A lysine on an exposed strand is the landmark of this site: it brings positive charge into a patch otherwise rich in tyrosines and greasy side chains, and a glutamate lies close enough to complicate any acidic partner. It belongs to sucrose-6-phosphate hydrolase from Bacillota, an enzyme that splits phosphorylated sucrose, and the chain shown may be one domain of it. Structures and outcomes alike are computed, not measured: each reported effect rests on how a structure prediction model judges the interface, and whether any design really binds is unknown.

Target sequence: MRQWTRQERYRILHDPQELWDMHEKISKSNYRQSFHIQPITGLLNDPNGFVWHDNKWHLFYQWCPWGAVHGLKYWYHIVSKDLVTWKNLGVCIMPDREYDNKGAYSGSAMPIGDSLYLYYTGNHRDEDWTRRSYTCLAKLKDDGWVEKYPLPLFGPNPKYSEHQRDPKIFM

Starting binder sequence: SDVVESIDAWQDSKDEALLIVIVLEGSPSFEDNKKEIYDAARKVAKEEGIDEKNVDLLVVANENGRIRLYPQKLSQ

Modelled complex:
Amino acid sequence: MRQWTRQERYRILHDPQELWDMHEKISKSNYRQSFHIQPITGLLNDPNGFVWHDNKWHLFYQWCPWGAVHGLKYWYHIVSKDLVTWKNLGVCIMPDREYDNKGAYSGSAMPIGDSLYLYYTGNHRDEDWTRRSYTCLAKLKDDGWVEKYPLPLFGPNPKYSEHQRDPKIFM
Amino acid sequence: SDVVESIDAWQDSKDEALLIVIVLEGSPSFEDNKKEIYDAARKVAKEEGIDEKNVDLLVVANENGRIRLYPQKLSQ
Repeated sequence: MRQWTRQERYRILHDPQELWDMHEKISKSNYRQSFHIQPITGLLNDPNGFVWHDNKWHLFYQWCPWGAVHGLKYWYHIVSKDLVTWKNLGVCIMPDREYDNKGAYSGSAMPIGDSLYLYYTGNHRDEDWTRRSYTCLAKLKDDGWVEKYPLPLFGPNPKYSEHQRDPKIFM
Repeated sequence: SDVVESIDAWQDSKDEALLIVIVLEGSPSFEDNKKEIYDAARKVAKEEGIDEKNVDLLVVANENGRIRLYPQKLSQ
């Protein structure tokens, strides 16, 4: 396995074909085949959201397309009607805004009315690699795509957030 | 208003239910200021011409350095 440069680890995937290729790799991975949702949370790294909505369970988690290498993070989305069989829906949050240009970090799913919103920490790096973080919002749409709220809900987050990677968010 | 730092109304590209986002100024208690916050949201809904049953509300607070999100339904 070759070493990854910083540029490679933080390269954003904009191309739909490249995203599909990564989705295919995940679908064939041994890690994918071993997914279990029973209270065996040890198979899933801290999920970013777990919620019943629109007659199905939604599970979101931080995902780096480069595997275990620390790098640019996305949110991946899976659904289940029975907590046993899960369907991969793919990437739902891409770090494609200035306020999240270096990753979509921790958050959760938040129903409001009939809609499912996702709040997350937008990780931003300046040209000199100075980190800033923002509290961001996106809406899960009926066609399976996410639409982002245009601006951060809040930010830059207070500096205590740099000691505790993400601020604590309560509902 | 004294409690509200900003208020924004957003509908996604499908023109679905209106989301009102209210960011609180300073570190006020959401619970202690709930009436003022709801009154501000209802005024915006009226100005937008949207029935309150079609309005979602998200209140954003910085409570002692912790960011808190309060999802609400305007017509509760």

The lysine is the target's Lys139. The binder, a 76-residue minibinder, meets it with salt bridges from Asp12 and Glu16, while its Trp10 lies across target residues Lys139, Glu147, Lys148, Tyr149 and Pro150. Farther along, binder strands 2, 3 and 4 cover a mostly nonpolar surface that includes the target's Met110, Ile112, Tyr117, Leu153 and Phe154. Each variant below changes the best design so far, called the reference, and replaces it only if it is predicted to bind better. The starting design is the first reference.

## V60I and K73R

V60I falls in binder strand 3, where Val60 rests against target Leu153 and Phe154. K73R falls in strand 4, where Lys73 lies against target Gly113. In this model, the two mutations render the binder much less sticky toward the target, so the reference stands. Ile60 and Arg73 keep the same partners, but the pose shifts: the binder's Asp12 no longer lies against Lys139, Val21 leaves Tyr149 and Asn62 leaves Phe154. The added bulk may push the binder out of register, though the pair doesn't show which mutation matters.

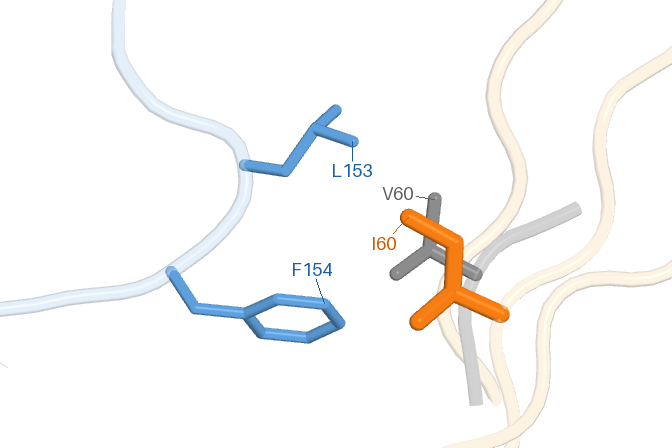
Close-up of V60I beside target Leu153 and Phe154, with the old side chain in gray, the new one in orange and the target's residues in blue. Only one of the repeated predictions is pictured each time, with dashes for its possible hydrogen bonds; only those that persist from model to model count as bonds in the text.

## V21N and D56Y

V21N changes strand 2, where Val21 sits against target Tyr149 and Leu153. D56Y changes strand 3, where Asp56 touches target Ile112. Here V21N and D56Y together lower predicted binding sharply, and neither is kept. The model finds no reliable placement for this variant, so no new contacts can be read. Polar Asn21 is probably a poor match for nonpolar Leu153, but D56Y may share the blame.

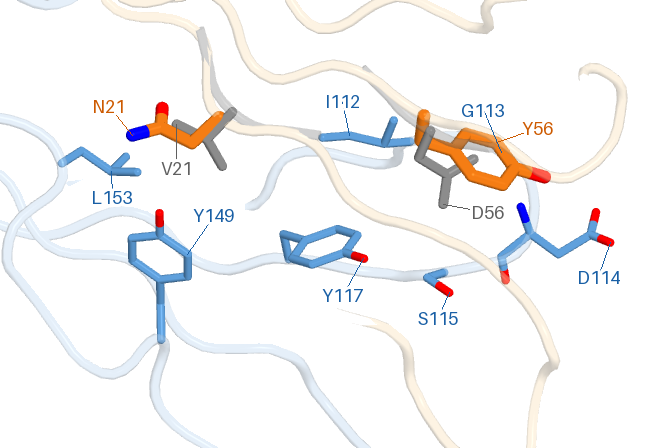
Close-up of D56Y and V21N, the variant laid onto the earlier design's pose, with target residues including Ile112, Tyr117, Tyr149 and Leu153.

## I67E and P71D

Both mutations are in strand 4. Ile67 covers target Phe154, and Pro71 sits against target Met110 and Ile112. Following I67E and P71D, this binder is predicted to bind the target far more weakly, and the reference is unchanged. Again the model offers no trustworthy pose to inspect. Acidic side chains facing nonpolar target residues are a likely cost, although the two mutations can't be separated.

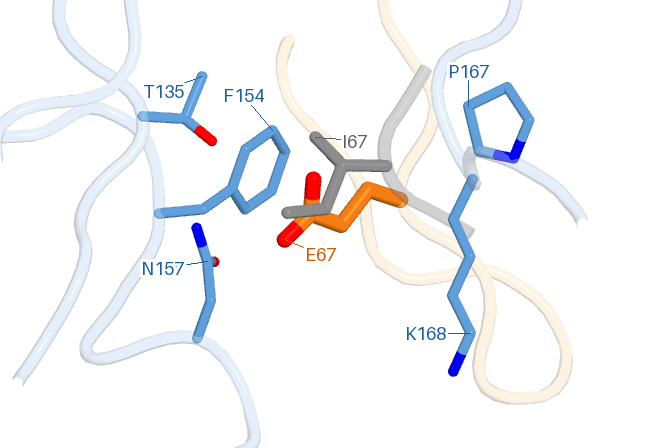
Close-up of I67E near target Thr135, Phe154, Asn157, Pro167 and Lys168.

## S13P and R68F

Ser13 is in the loop after strand 1 and hydrogen-bonds target Glu147 through both its backbone and its side chain. Arg68, in strand 4, lies against target Phe170. With S13P and R68F, the binder appears, by prediction, to bind the target much less tightly, so neither mutation goes forward. Pro13 has no lasting target contact, while Phe68 still rests on Phe170. The binder's Ile67 and Leu69 gain backbone hydrogen bonds with target Lys168, but Asp12 loses its salt bridge to Lys139. Proline's rigid ring may disturb the loop, though R68F can't be ruled out as a cause.

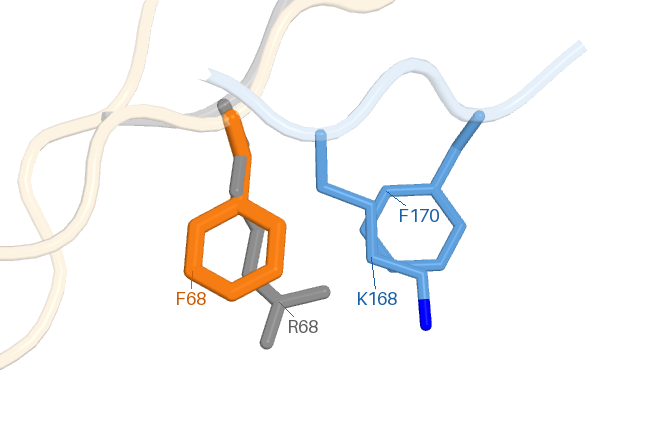
Close-up of R68F with target Lys168 and Phe170.

## D12N and L69A

Asp12, in the same loop, forms a salt bridge with target Lys139 but also lies near the like-charged Glu147. Leu69, in strand 4, covers target Met110, Tyr119 and Ile169 and shares a backbone hydrogen bond with Phe170. The predicted grip of the D12N and L69A variant on the target loosens greatly, and the reference stays. Asn12 only grazes Ser115, Tyr117 and Lys139, and Ala69 keeps just Tyr119. The pose shifts, with Trp10 trading Pro150 for Tyr117, Leu137 and Ala138. Alanine is probably too small to fill leucine's place, but D12N changes the charge at the same time.

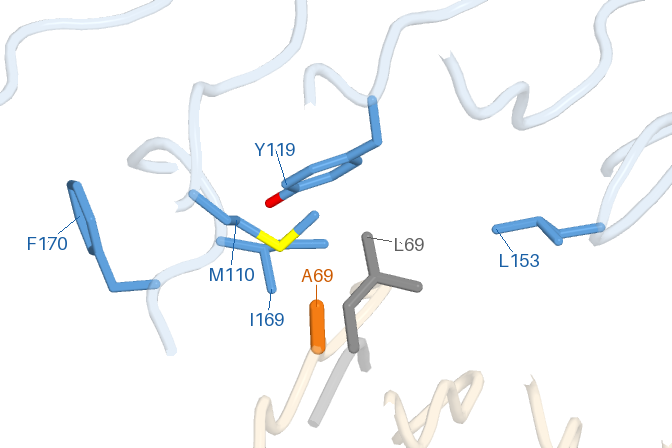
Close-up of L69A with target Met110, Tyr119, Leu153, Ile169 and Phe170.

## R66D and L69F

Arg66, near the start of strand 4, rests on target Phe170. Leu69 has the contacts just described: Met110, Tyr119, Ile169 and the backbone of Phe170. Where R66D and L69F are made, this binder's predicted affinity slips, a plain loss, and the reference is retained. Asp66 finds no lasting partner. Phe69 lands on target Ile112, Tyr117 and Leu137, but in a different overall pose. The larger aromatic ring may not fit where leucine did, though R66D could also contribute.

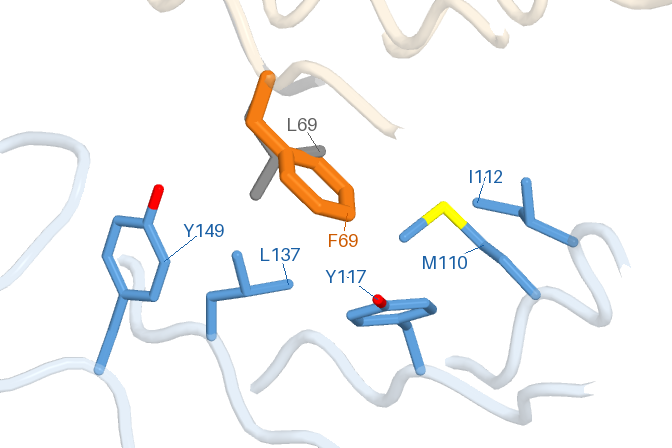
Close-up of L69F, the old binder laid onto the new pose, with target Met110, Ile112, Tyr117, Leu137 and Tyr149.

## D12K and K73V

D12K reverses the charge at the residue that pairs with target Lys139. K73V replaces the strand 4 lysine that lies against target Gly113. In the model's view, D12K and K73V leave the binder far less sticky toward the target, and both are dropped. No dependable pose emerges, so the new contacts stay unknown. A lysine facing Lys139 should be repelled, which is a likely reason, with K73V's share unresolved.

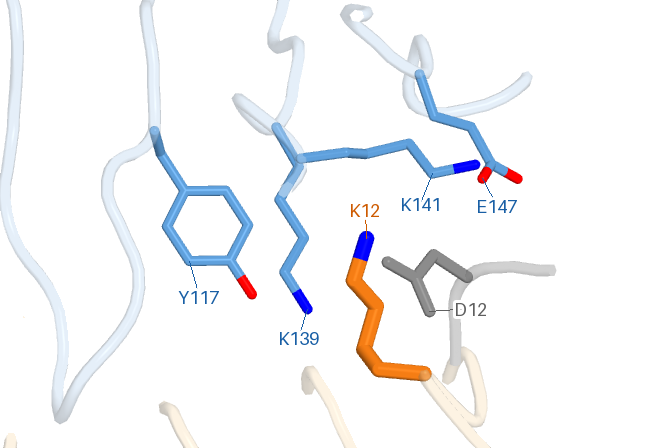
Close-up of D12K, the variant laid onto the earlier design's pose, with target Tyr117, Lys139, Lys141 and Glu147.

## S13K and I67W

S13K replaces the loop serine that hydrogen-bonds target Glu147, and I67W enlarges the strand 4 isoleucine that covers target Phe154. Here S13K and I67W keep predicted binding about steady, so the reference isn't replaced. Lys13 retains the backbone hydrogen bond and lies against Glu147. Trp67 covers Phe154 and Pro167 and adds a backbone hydrogen bond with Lys168. Meanwhile Val21 loses Leu153, and Asn62 loses Phe154. These gains and losses may roughly cancel.

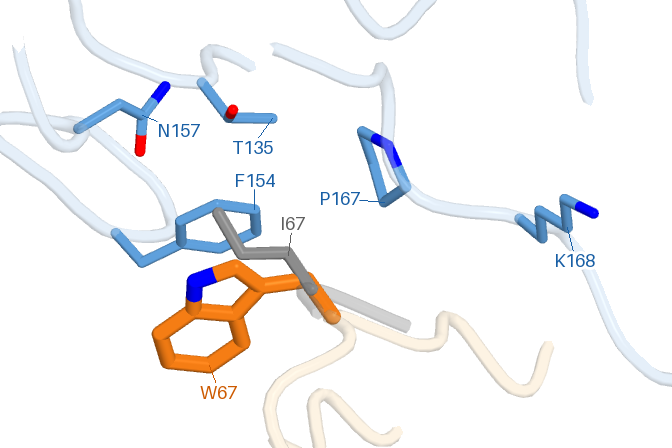
Close-up of I67W with target Thr135, Phe154, Asn157, Pro167 and Lys168.

## V21L and Q72K

V21L lengthens the strand 2 side chain that sits against target Tyr149 and Leu153. Q72K changes a strand 4 residue at the margin of the interface, just grazing target Ile112. Following V21L and Q72K, this binder is predicted to bind the target about as strongly as before, and the reference holds. Leu21 keeps both of valine's partners, and Lys72 still only grazes Ile112. Trp10 swaps Pro150 for Tyr117 and Leu137, while Leu58 leaves Leu153. Leucine is nonpolar like valine, which probably explains why the site accepts it.

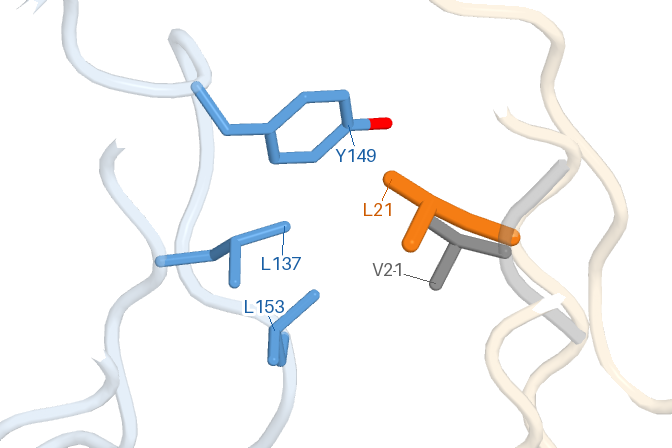
Close-up of V21L with target Leu137, Tyr149 and Leu153.

## D12N and I67Q

D12N again removes the charge that pairs with target Lys139, this time alongside I67Q, at the residue covering target Phe154. With D12N and I67Q, the binder appears, by prediction, to bind the target about as tightly as before, and neither is carried forward. Asn12 hydrogen-bonds Lys139 and touches Glu147. Gln67 hydrogen-bonds Thr135 and Asn157 while still covering Phe154. Trp10 again moves from Pro150 toward Tyr117, Leu137 and Ala138, and Ser13 loses both hydrogen bonds to Glu147. The new polar contacts may offset the lost charge pairing.

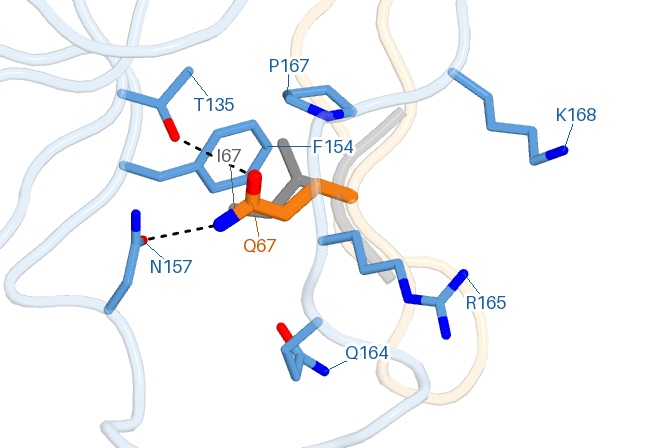
Close-up of I67Q with target residues including Thr135, Phe154, Asn157, Pro167 and Lys168.

## A17R and P71W

Ala17, in the loop before strand 2, grazes target Lys139. Pro71, in strand 4, sits against target Met110 and Ile112. The predicted grip of the A17R and P71W variant on the target loosens greatly, leaving the reference in place. Arg17 makes no lasting contact. Trp71 gains plenty, touching Ile112, Tyr117, Tyr119 and Met171 and hydrogen-bonding Tyr119, yet Ser13 loses its hydrogen bonds to Glu147 and Asp12 no longer lies against Lys139. A side chain as large as tryptophan may displace its surroundings, though A17R is not cleared.

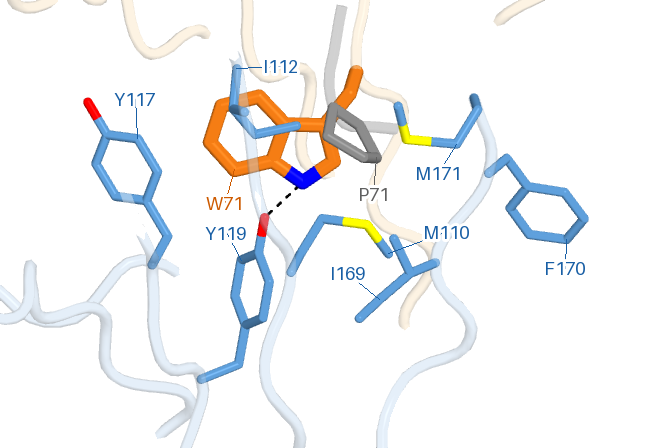
Close-up of P71W with target residues including Met110, Ile112, Tyr117, Tyr119 and Met171.

## I67P and P71G

I67P changes the strand 4 residue covering target Phe154, and P71G strips the side chain from the one against target Met110 and Ile112. Where I67P and P71G are made, this binder's predicted affinity climbs, a plain gain, and the variant becomes the new reference. Pro67 rests on Thr135 as well as Phe154, while Gly71 just grazes Met110 and Ile112. Leu69 gains Leu153 but gives up Met110 and Ile169, and Val21 loses Leu153. The contacts alone don't explain the gain, and the two mutations can't be credited separately.

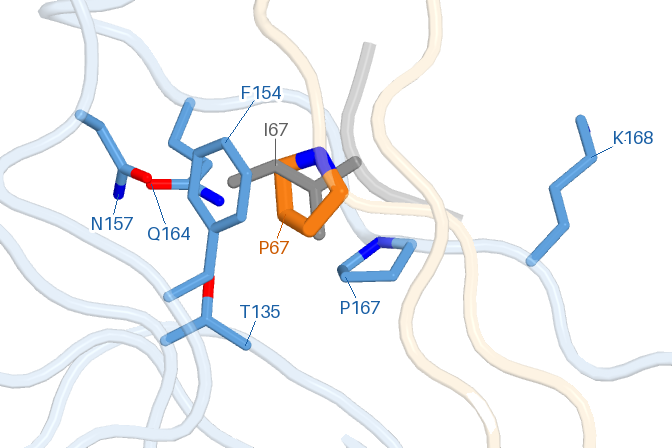
Close-up of I67P with target residues including Thr135, Phe154, Asn157, Pro167 and Lys168.

## L58W and Q72W

Now built on Pro67 and Gly71, this variant changes Leu58, in strand 3 against target Met110, Leu137 and Leu153, and Gln72, which grazes target Ile112. In this model, L58W and Q72W make the binder much less sticky toward the target, so the reference remains. Trp58 spreads over Met110, Ile112, Tyr117, Tyr119 and Leu137 but loses Leu153, and Trp72 still only grazes Ile112. Trp10 comes away from Lys139. Trp58 may be too bulky for leucine's place, with Q72W's part unknown.

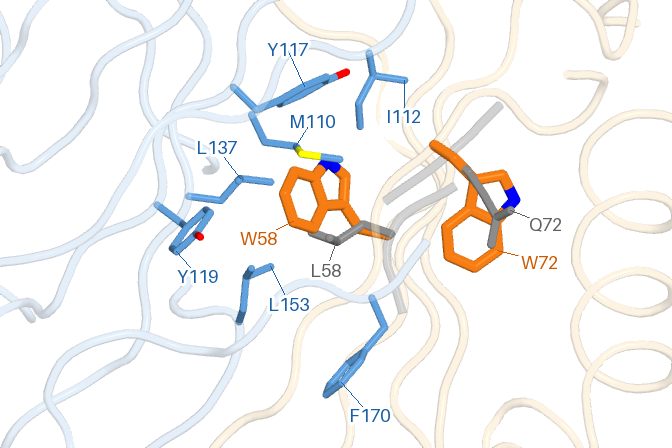
Close-up of L58W and Q72W with target residues including Met110, Ile112, Tyr117, Leu137 and Leu153.

## W10Q and V23L

Trp10, in strand 1, spans target Lys139, Glu147, Lys148, Tyr149 and Pro150. Val23, in strand 2, grazes target Leu153. Here W10Q and V23L lower predicted binding sharply, and both are set aside. Gln10 touches only Tyr149 and Phe170, and Leu23 moves onto Tyr160. The pose shifts, and hydrogen bonds from Asp8 to Tyr149 and from Ser13 to Glu147 disappear. Glutamine lacks tryptophan's broad aromatic surface, a likely cause, though V23L is a second change.

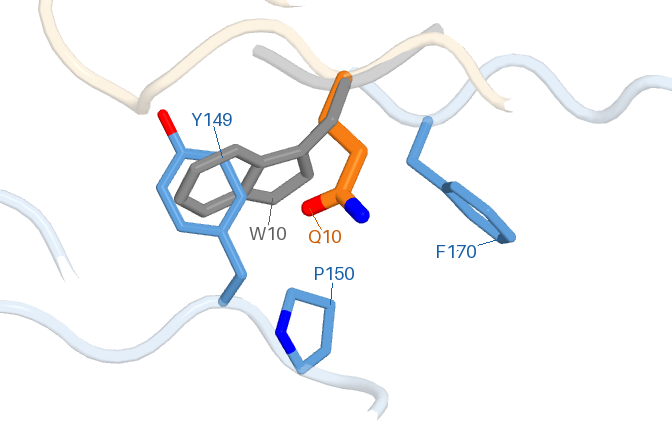
Close-up of W10Q, the old binder laid onto the new pose, with target Tyr149, Pro150 and Phe170.

## S13R and G71Y

S13R again alters the loop residue that hydrogen-bonds target Glu147, and G71Y puts a large ring where the reference's glycine grazes target Met110 and Ile112. Following S13R and G71Y, this binder is predicted to bind the target far more weakly, and the reference is kept. Arg13 grazes Asp114 rather than engaging Glu147. Tyr71 covers Ile112 and Met171 and shares a backbone hydrogen bond with Phe170, but the pose shifts and Asp12 loses its salt bridges to Lys139 and Lys141. The bulk at position 71 may again be disruptive, though S13R could matter too.

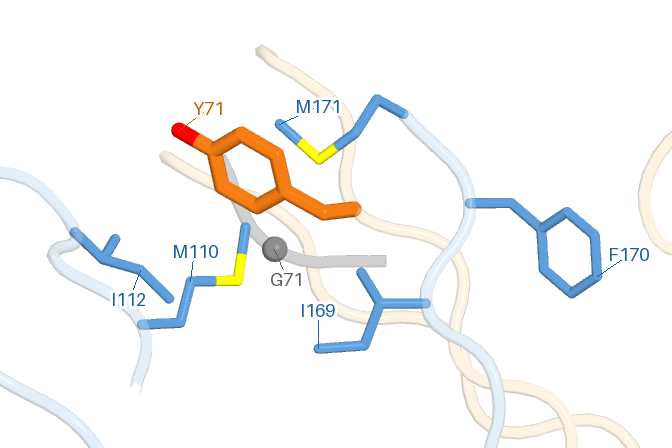
Close-up of G71Y with target Met110, Ile112, Ile169, Phe170 and Met171.

## A17P and L69M

A17P changes the loop residue that grazes target Lys139. L69M changes the strand 4 leucine, which in the reference covers target Tyr119 and Leu153. With A17P and L69M, the binder appears, by prediction, to bind the target more tightly, a plain gain, and both mutations are kept. Pro17 grazes Ser115 and Lys139, and Met69 holds Tyr119. In the shifted pose, Asp56 hydrogen-bonds Ser115, Pro67 reaches Tyr119 and Lys73 touches Ile112. Ser13 loses its hydrogen bonds to Glu147, but Asp12 no longer lies close to that like-charged residue, which may help.

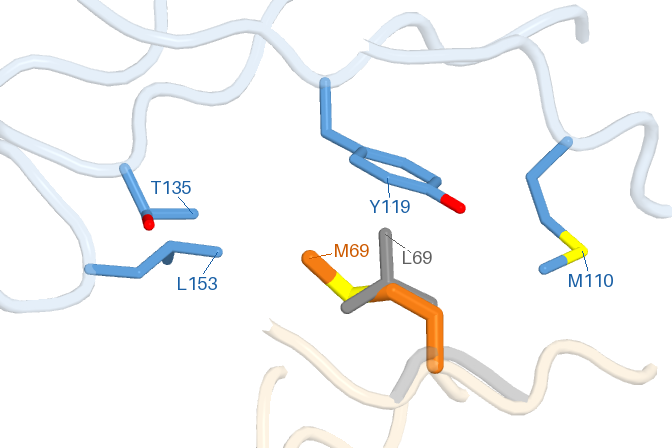
Close-up of L69M, the old binder laid onto the new pose, with target Met110, Tyr119, Thr135 and Leu153.

## The final design and what the target wants

This last variant is the best overall, with a predicted improvement over the starting design. It carries A17P, I67P, L69M and P71G.

Final binder sequence: SDVVESIDAWQDSKDEPLLIVIVLEGSPSFEDNKKEIYDAARKVAKEEGIDEKNVDLLVVANENGRPRMYGQKLSQ

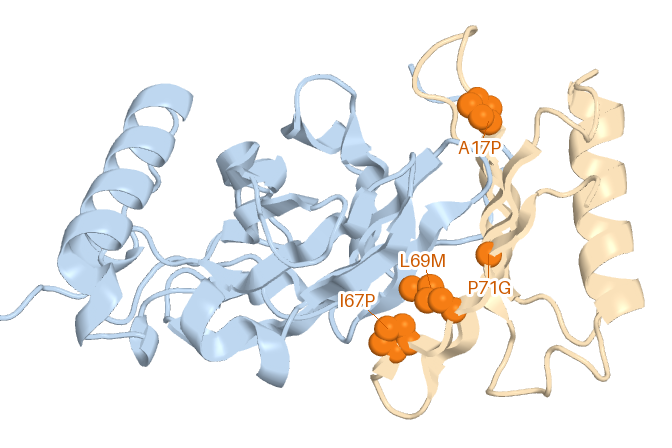
The whole final complex, with the target in pale blue, the binder in pale orange and the side chains that differ from the start shown as orange spheres.

The predictions favor acidic binder residues facing target Lys139: Asp12 and Glu16 both pair with it in the final model. Asparagine at position 12 is tolerated in one pairing but not in another, while lysine appears only in a failing pair. A broad aromatic at position 10 seems worth keeping over Lys139 and Tyr149, since the one replacement tried, glutamine, goes with a large loss.

Over the nonpolar patch, the predictions favor medium-sized, greasy side chains. Position 21 accepts leucine in place of valine, whereas asparagine fails alongside D56Y. Leucine remains the better-supported choice at 58, facing Leu137. At 69, methionine belongs to a winning pair, while alanine and phenylalanine belong to losing ones. Position 67 is more forgiving: tryptophan and glutamine hold steady and proline joins a gain, but glutamate coincides with a large loss.

At position 71, small looks best: glycine is in the final design, while aspartate, tryptophan and tyrosine all come with large losses, even when the big rings add contacts. The hydrogen bonds from Ser13 to Glu147 seem dispensable, since the final design lacks them. The main things to avoid are positive charge facing Lys139, acidic groups against the nonpolar patch and large rings forced into tight places. Because every variant carries two mutations, these remain predicted preferences, not proven rules.